# Nanobody design review: Mesoplasma tRNA(adenine(34)) deaminase

Target, the tRNA(adenine(34)) deaminase from Mesoplasma: MINLEKYIKEIKIKNDAKDVPVFACLIKNEKIIFKAYNNSYKKWKITGHAEINVINKASQKNKSGNLSEYTLFTTLEPCLMCYGAIKQAKINNVTYLTENIKMSFRNYVNIDEIKIDIKKLDNSKTEANYIKIISDFFKKKRN

Starting nanobody, numbered sequentially along the chain: DVQLQASGGGSVQAGGSLRLSCVASQNVSRFLMMGWYRQVPGSQRERVALIDDFDTGYAGSVEGRFTISRDNAKNSIYLQMNNLKPEDSAVYYCRAILDDSYWGQGTQVTVSS

A model of the two together, with the target as the first chain:
Amino acid sequence: MINLEKYIKEIKIKNDAKDVPVFACLIKNEKIIFKAYNNSYKKWKITGHAEINVINKASQKNKSGNLSEYTLFTTLEPCLMCYGAIKQAKINNVTYLTENIKMSFRNYVNIDEIKIDIKKLDNSKTEANYIKIISDFFKKKRN
Amino acid sequence: DVQLQASGGGSVQAGGSLRLSCVASQNVSRFLMMGWYRQVPGSQRERVALIDDFDTGYAGSVEGRFTISRDNAKNSIYLQMNNLKPEDSAVYYCRAILDDSYWGQGTQVTVSS
């Protein structure tokens, strides 16, 4: 990841105000090739998570269901649905910025069953900045 | 400057209970997120339970047996650990997020058969 702060700032601009602020991208040769944001509210699609959106974007463009060449980065730890999509797309390397408290795939999948490399990125200051964005989003929804 | 002090570890037989405590040097309501992690020798640190202002979440292996809670008046979070199993044996760490990530010192939990 070359410049995470740029894309975290872009979440505030690119995400619909009512969508959970999540950014995801597919990386090849240290470059972002595809990127997407969460749009589940905006599109009235349960599956409109950033991870699903970027996987679909790449699969459509490449005319292939095999995305094993890419590393997936997502700001929020994948939920169970997105974990399934990652496996279906044959993605072997995933990094995320912060844990998904309520809906993490890790709440449902035994650690010994996890065959793909899904790791939290070690960038605690950027993580804290992102968690502030998430926290502010949920505070506004309550009002 | 954030200091976290974890305590409450110990030895217990399978089926037993322990309660871990993590006391913060600042008001815990200021943190964006707090939680408990654990580590056995030779393995990566794994999340156990997380809490923020909105939700709690648990690793599947502890769900229904462990409960995370927060007490703002005591600047603390807790991990109530019931029906303990030998595979729960580990060093447990607390973590807090504010402007950065902060970790407490570990507290050892040992569950014997």

Every structure and outcome described here was computed, and none rests on a measured affinity.

## CDR2 and the target's Ile101 loop

The first mutant combined Asp55Glu and Gly57Tyr in CDR2, and the complex was predicted to form far less readily than with the starting design. Binder Asp55 had rested against target Lys102, while Gly57 only grazed target Ile101. The mutant could not be placed reliably on the target, and neither replacement could be blamed from this pair alone. The starting design remained the current lead.

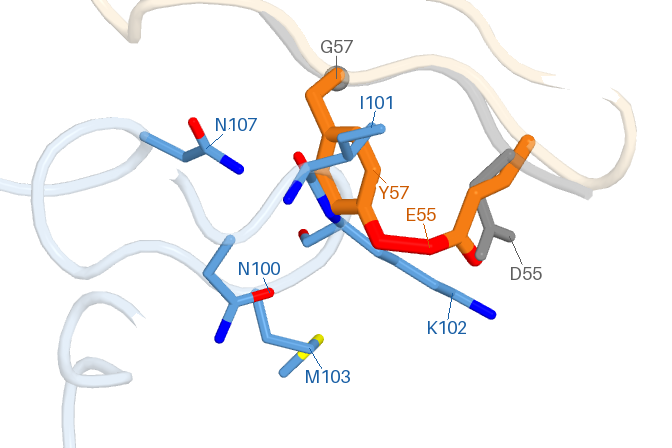
Asp55Glu and Gly57Tyr laid onto the earlier pose near target Ile101 and Lys102, with old side chains gray, new ones orange and target residues blue. Each close-up shows one of several predicted models, with close polar atoms joined by dashes; the text counts only contacts that most of the models share.

The Thr56Val form was predicted to grip the target about as tightly as the current lead, and was not kept. This CDR2 threonine had brushed target Ile101 and Lys102, and valine brushed only Ile101. Exchanging a hydroxyl for a methyl apparently mattered little at so light a contact.

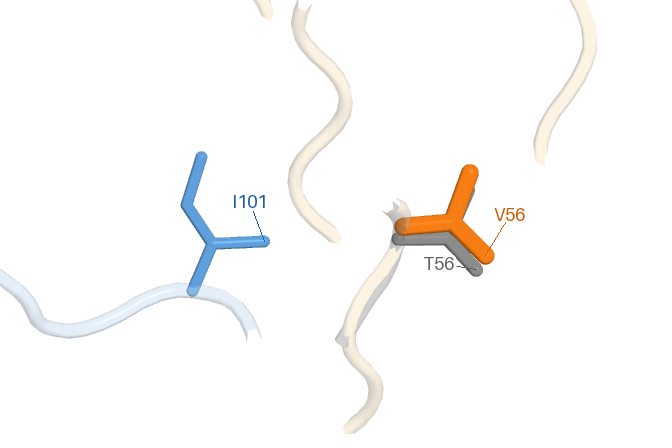
Thr56Val beside target Ile101.

## CDR1, CDR2 and the target's C-terminal helix

Leu32Gln, in CDR1, was a large loss for predicted binding. Leucine had lain against target Ile131 and Lys132, whereas the glutamine mutant had no dependable pose. A polar amide probably made a poor partner for the isoleucine and the hydrocarbon stem of the lysine.

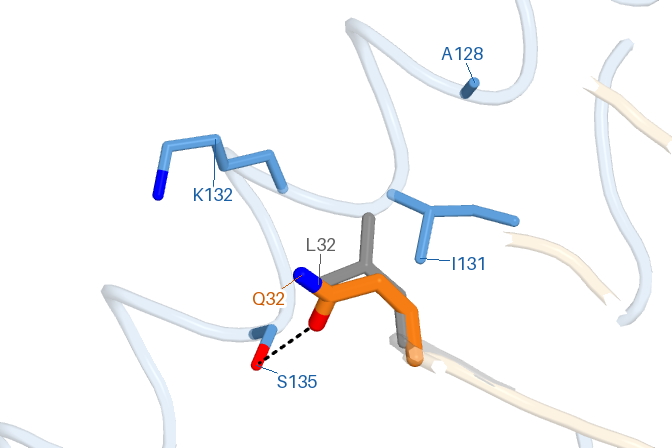
Leu32Gln with target Ala128, Ile131, Lys132 and Ser135.

Against the current lead, Met33Tyr with Phe54Gly gave much weaker predicted binding. In CDR1, Met33 had contacted target Ile101, and in CDR2, Phe54 had covered target Phe138, Lys139 and Arg142. No trustworthy pose emerged. Crowding by tyrosine or loss of the phenyl ring could each have been responsible.

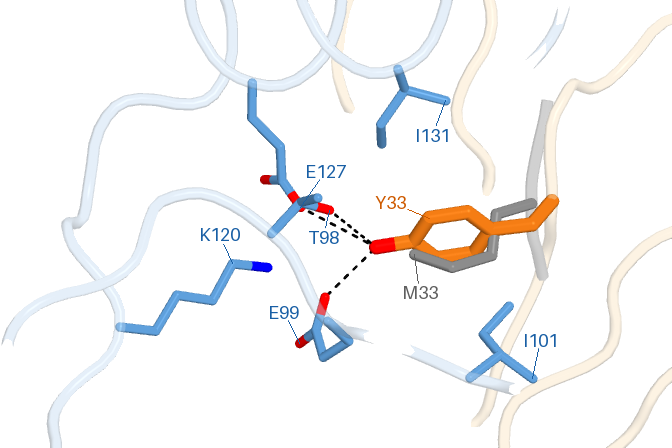
Met33Tyr among target Glu99, Ile101 and Ile131.

## CDR2 and CDR3 along the loop and helix

Upon Leu50Trp and Asp100Asn, the modelled complex formed far less readily. Leu50 in CDR2 had sat against target Glu99 and Ile101, while Asp100 in CDR3 had hydrogen-bonded to target Ser124 and leaned on Lys125. The mutant's placement was uncertain. Tryptophan may have been too bulky, but its effect could not be separated from that of the lost charge.

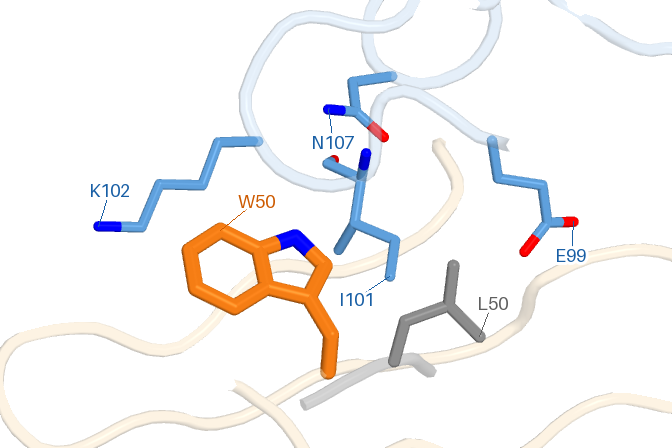
Leu50Trp near target Glu99 and Ile101.

The Asp100Trp form was expected to hold the target less tightly. Tryptophan kept the hydrogen bond to target Ser124 and the contact with Lys125. It also pressed against Ser124, which gained a hydrogen bond from the backbone of binder Ser101. These contacts did not explain the decline, though losing a negative charge near the lysine may have contributed.

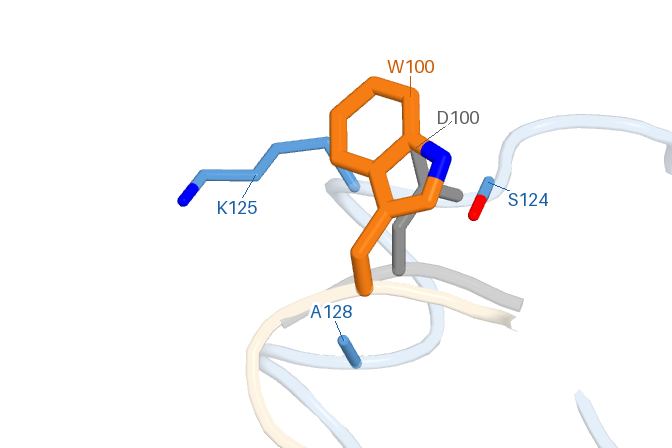
Asp100Trp with target Ser124, Lys125 and Ala128.

Gly57Tyr alone was a heavy loss for computed binding. Glycine had scarcely reached target Ile101, yet tyrosine left the binder without a reliable pose. This replacement was therefore enough to account for the first mutant's result. The site may lack room for a ring, or CDR2 may need glycine's backbone freedom.

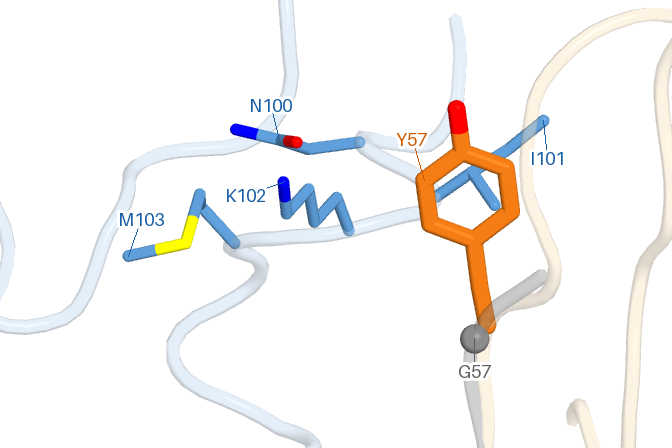
Gly57Tyr laid onto the earlier pose beside target Asn100, Ile101, Lys102 and Met103.

Compared with the current lead, the CDR3 pair Arg95Lys and Ile97His was predicted to bind far more weakly. Arg95 had formed salt bridges with target Glu99 and Glu127, despite the like charge of target Lys120 nearby, and Ile97 had fitted against target Ala128 and Ile131. No convincing pose remained. Lysine may have bridged the acids less well than arginine's broad head, or histidine may have been too polar for its patch.

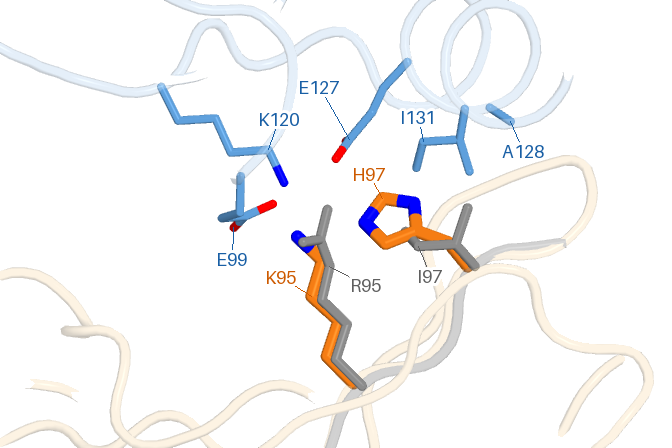
Arg95Lys and Ile97His with target Glu99, Lys120, Glu127, Ala128 and Ile131.

## The CDR2 tip and the CDR3 edge

With Asp53Glu in CDR2, the complex was predicted to form about as readily as before. Aspartate had only skimmed target Lys139 and Arg142, and the longer glutamate reached Lys139 to make a salt bridge. Such a bridge may only just repay the cost of shedding water and ordering two flexible side chains. The replacement was not carried forward.

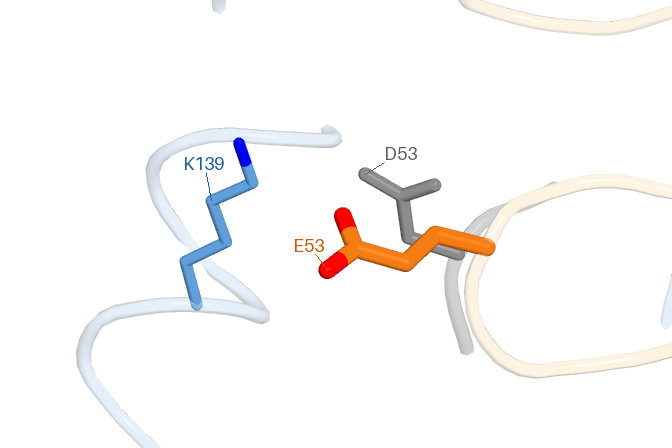
Asp53Glu beside target Lys139.

The Asp55Arg form was predicted to grip the target more tightly and became the current lead. Where aspartate had met target Lys102, arginine lay against target Ile101 and Phe138. Its long stem and flat charged head plausibly suited these aliphatic and aromatic neighbours. The gain came despite two framework losses: the salt bridge from binder Arg47 to target Glu77, and the backbone hydrogen bond between binder Gly60 and target Arg106.

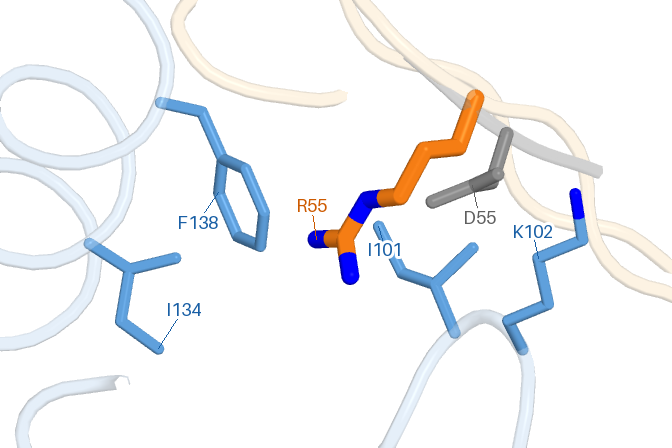
Asp55Arg with target Ile101, Lys102, Ile134 and Phe138.

Thr56Val with the CDR3 replacement Ser101Gly was a gain for predicted binding, and both joined the current lead. Before and after, binder position 56 only brushed target Ile101 and Lys102, and binder position 101 only brushed target Ser124. Elsewhere, binder Asp100 settled against Ser124, while Arg95 lost its salt bridge to target Glu99. Glycine may have let CDR3 adjust, but it was never tested alone, and the neutral result for Thr56Val came from an earlier background.

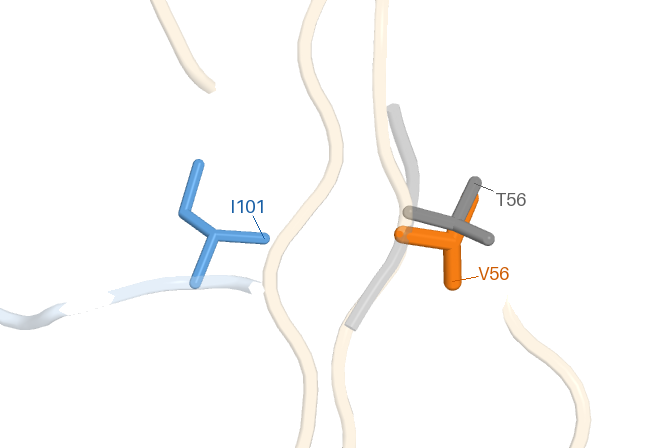
Thr56Val next to target Ile101.

Set against this new lead, Phe54Tyr with Asp100Phe was weaker in predicted binding. The ring at 54 kept target Phe138 and Lys139 but exchanged Ser135 for Arg142. Phenylalanine at 100 still touched target Ser124 and Lys125 but lost aspartate's hydrogen bonds to the serine and the lysine's backbone, although the backbone of binder Gly101 gained one to Ser124. Removing aspartate was a plausible cause, as with Asp100Trp, but the tyrosine could not be cleared.

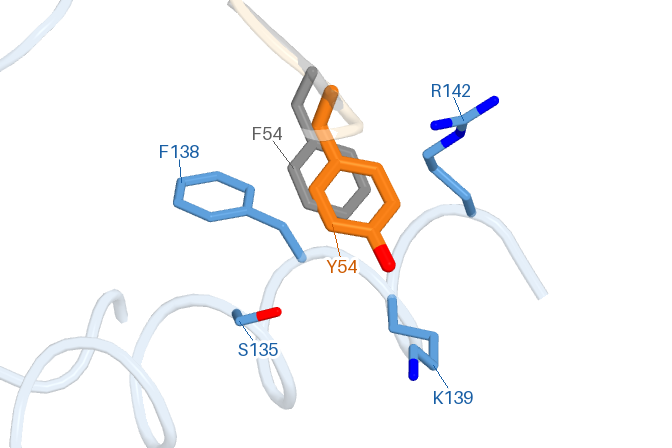
Phe54Tyr with target Ser135, Phe138, Lys139 and Arg142.

## The surfaces around target Ile101, Ile131 and Phe138

Upon Leu50Thr, the modelled complex formed much less readily. Leucine had contacted target Glu99 and Ile101, but the shorter threonine hardly reached Ile101. Binder Met33 and Asp52 also came away from that isoleucine, and target Asn107 traded its hydrogen bond with binder Arg47 for one with the Gly60 backbone. Leucine therefore seemed to support a whole cluster of contacts.

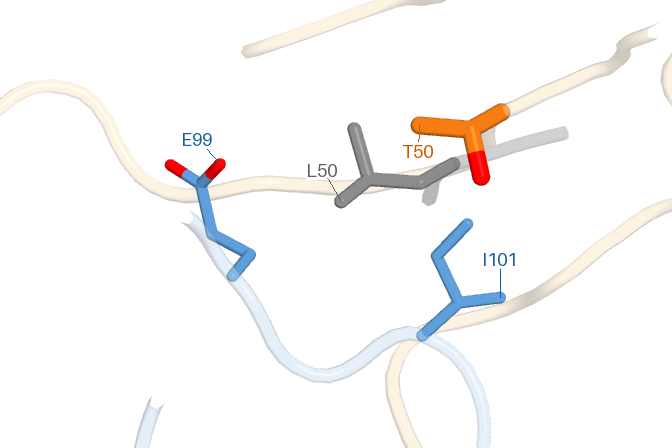
Leu50Thr beside target Glu99 and Ile101.

The Phe54Gln form was computed to hold the target less tightly. Phenylalanine had spanned target Ser135, Phe138 and Lys139. Glutamine kept Phe138 and both touched and hydrogen-bonded to target Arg142, which apparently did not make up for the ring's broad nonpolar face.

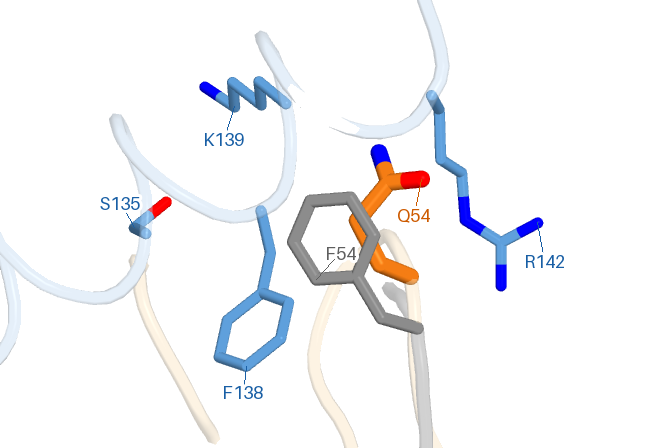
Phe54Gln with target Ser135, Phe138, Lys139 and Arg142.

Leu32Val with Tyr58Asp was a large loss for predicted binding. Valine retained target Ile131 but not Lys132. In CDR2, Tyr58 had lightly touched target Ile101 and Asn107, while aspartate made no lasting contact. Binder Met33 lost target Ile101 and Arg47 lost its bond to target Asn107, although framework Tyr37 gained a hydrogen bond to target Lys120. Either smaller side chain could have loosened the interface.

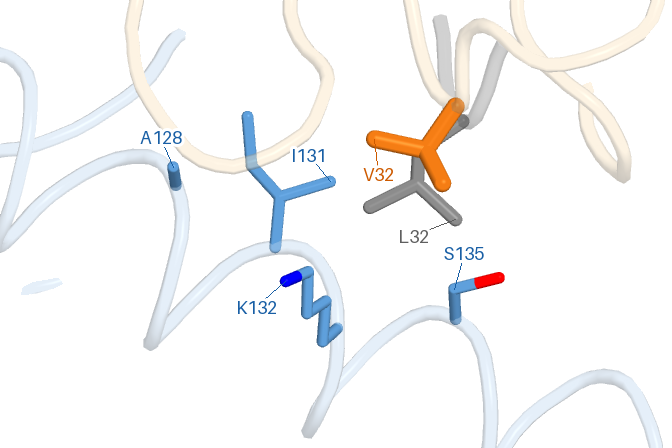
Leu32Val near target Ile131 and Lys132.

Relative to the current lead, Met33Arg with Ile97Val gave stronger predicted binding, and both were kept. Arginine preserved methionine's contact with target Ile101, reached Ile131, hydrogen-bonded to Thr98 and formed a salt bridge with Glu99. Valine met target Ala128 and Ile131 as isoleucine had, while binder Asp52 lost its contact with Ile101. The new contacts suggested a role for arginine, but no mutant separated the two replacements.

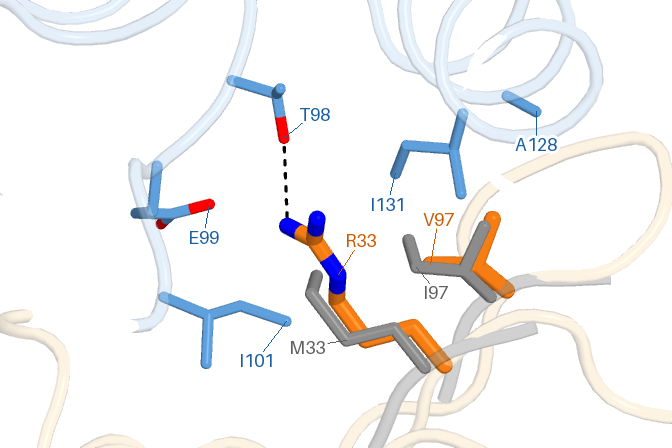
Met33Arg and Ile97Val with target Thr98, Glu99, Ile101, Ala128 and Ile131.

## The whole interface

The best design carried Met33Arg, Asp55Arg, Thr56Val, Ile97Val and Ser101Gly. Its interface was modelled with confidence, and its predicted binding was far better than that of the starting nanobody.

Final sequence: DVQLQASGGGSVQAGGSLRLSCVASQNVSRFLRMGWYRQVPGSQRERVALIDDFRVGYAGSVEGRFTISRDNAKNSIYLQMNNLKPEDSAVYYCRAVLDDGYWGQGTQVTVSS

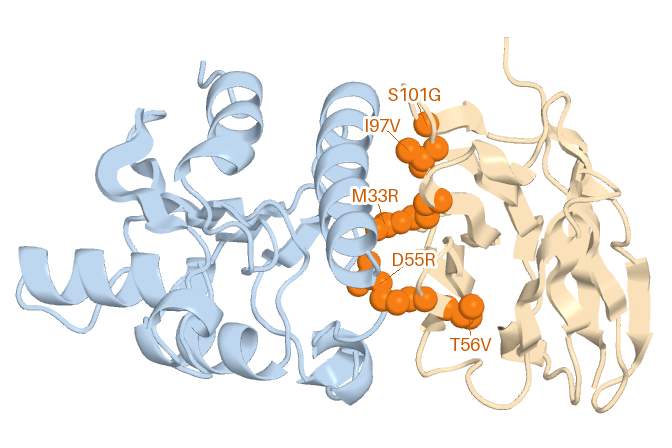
The final complex, with the target pale blue, the binder pale orange and the side chains that differ from the start as orange spheres.

Against the target's Glu99 and Ile101 loop, the predictions favored nonpolar contact with polar partners alongside. Binder Leu50 covered both residues, Tyr37 hydrogen-bonded to Glu99, and Arg55 linked Ile101 to target Phe138. Binder Arg33, supported only as part of a pair, offered both a long stem and a positive charge.

Along the target helix, they favored hydrophobic binder residues at 32 and 97 around Ile131, and phenylalanine at 54 against Phe138. Binder Arg95 paired with target Glu127, and Asp100 hydrogen-bonded to target Ser124 and the Lys125 backbone.

Single replacements argued against glutamine at binder positions 32 and 54, threonine at 50, tyrosine at 57 and tryptophan at 100. Replacements seen only in losing pairs remained suspect without being individually implicated. Overall, the predictions favored preserving the nonpolar contacts, and an added hydrogen bond or salt bridge did not by itself ensure a gain.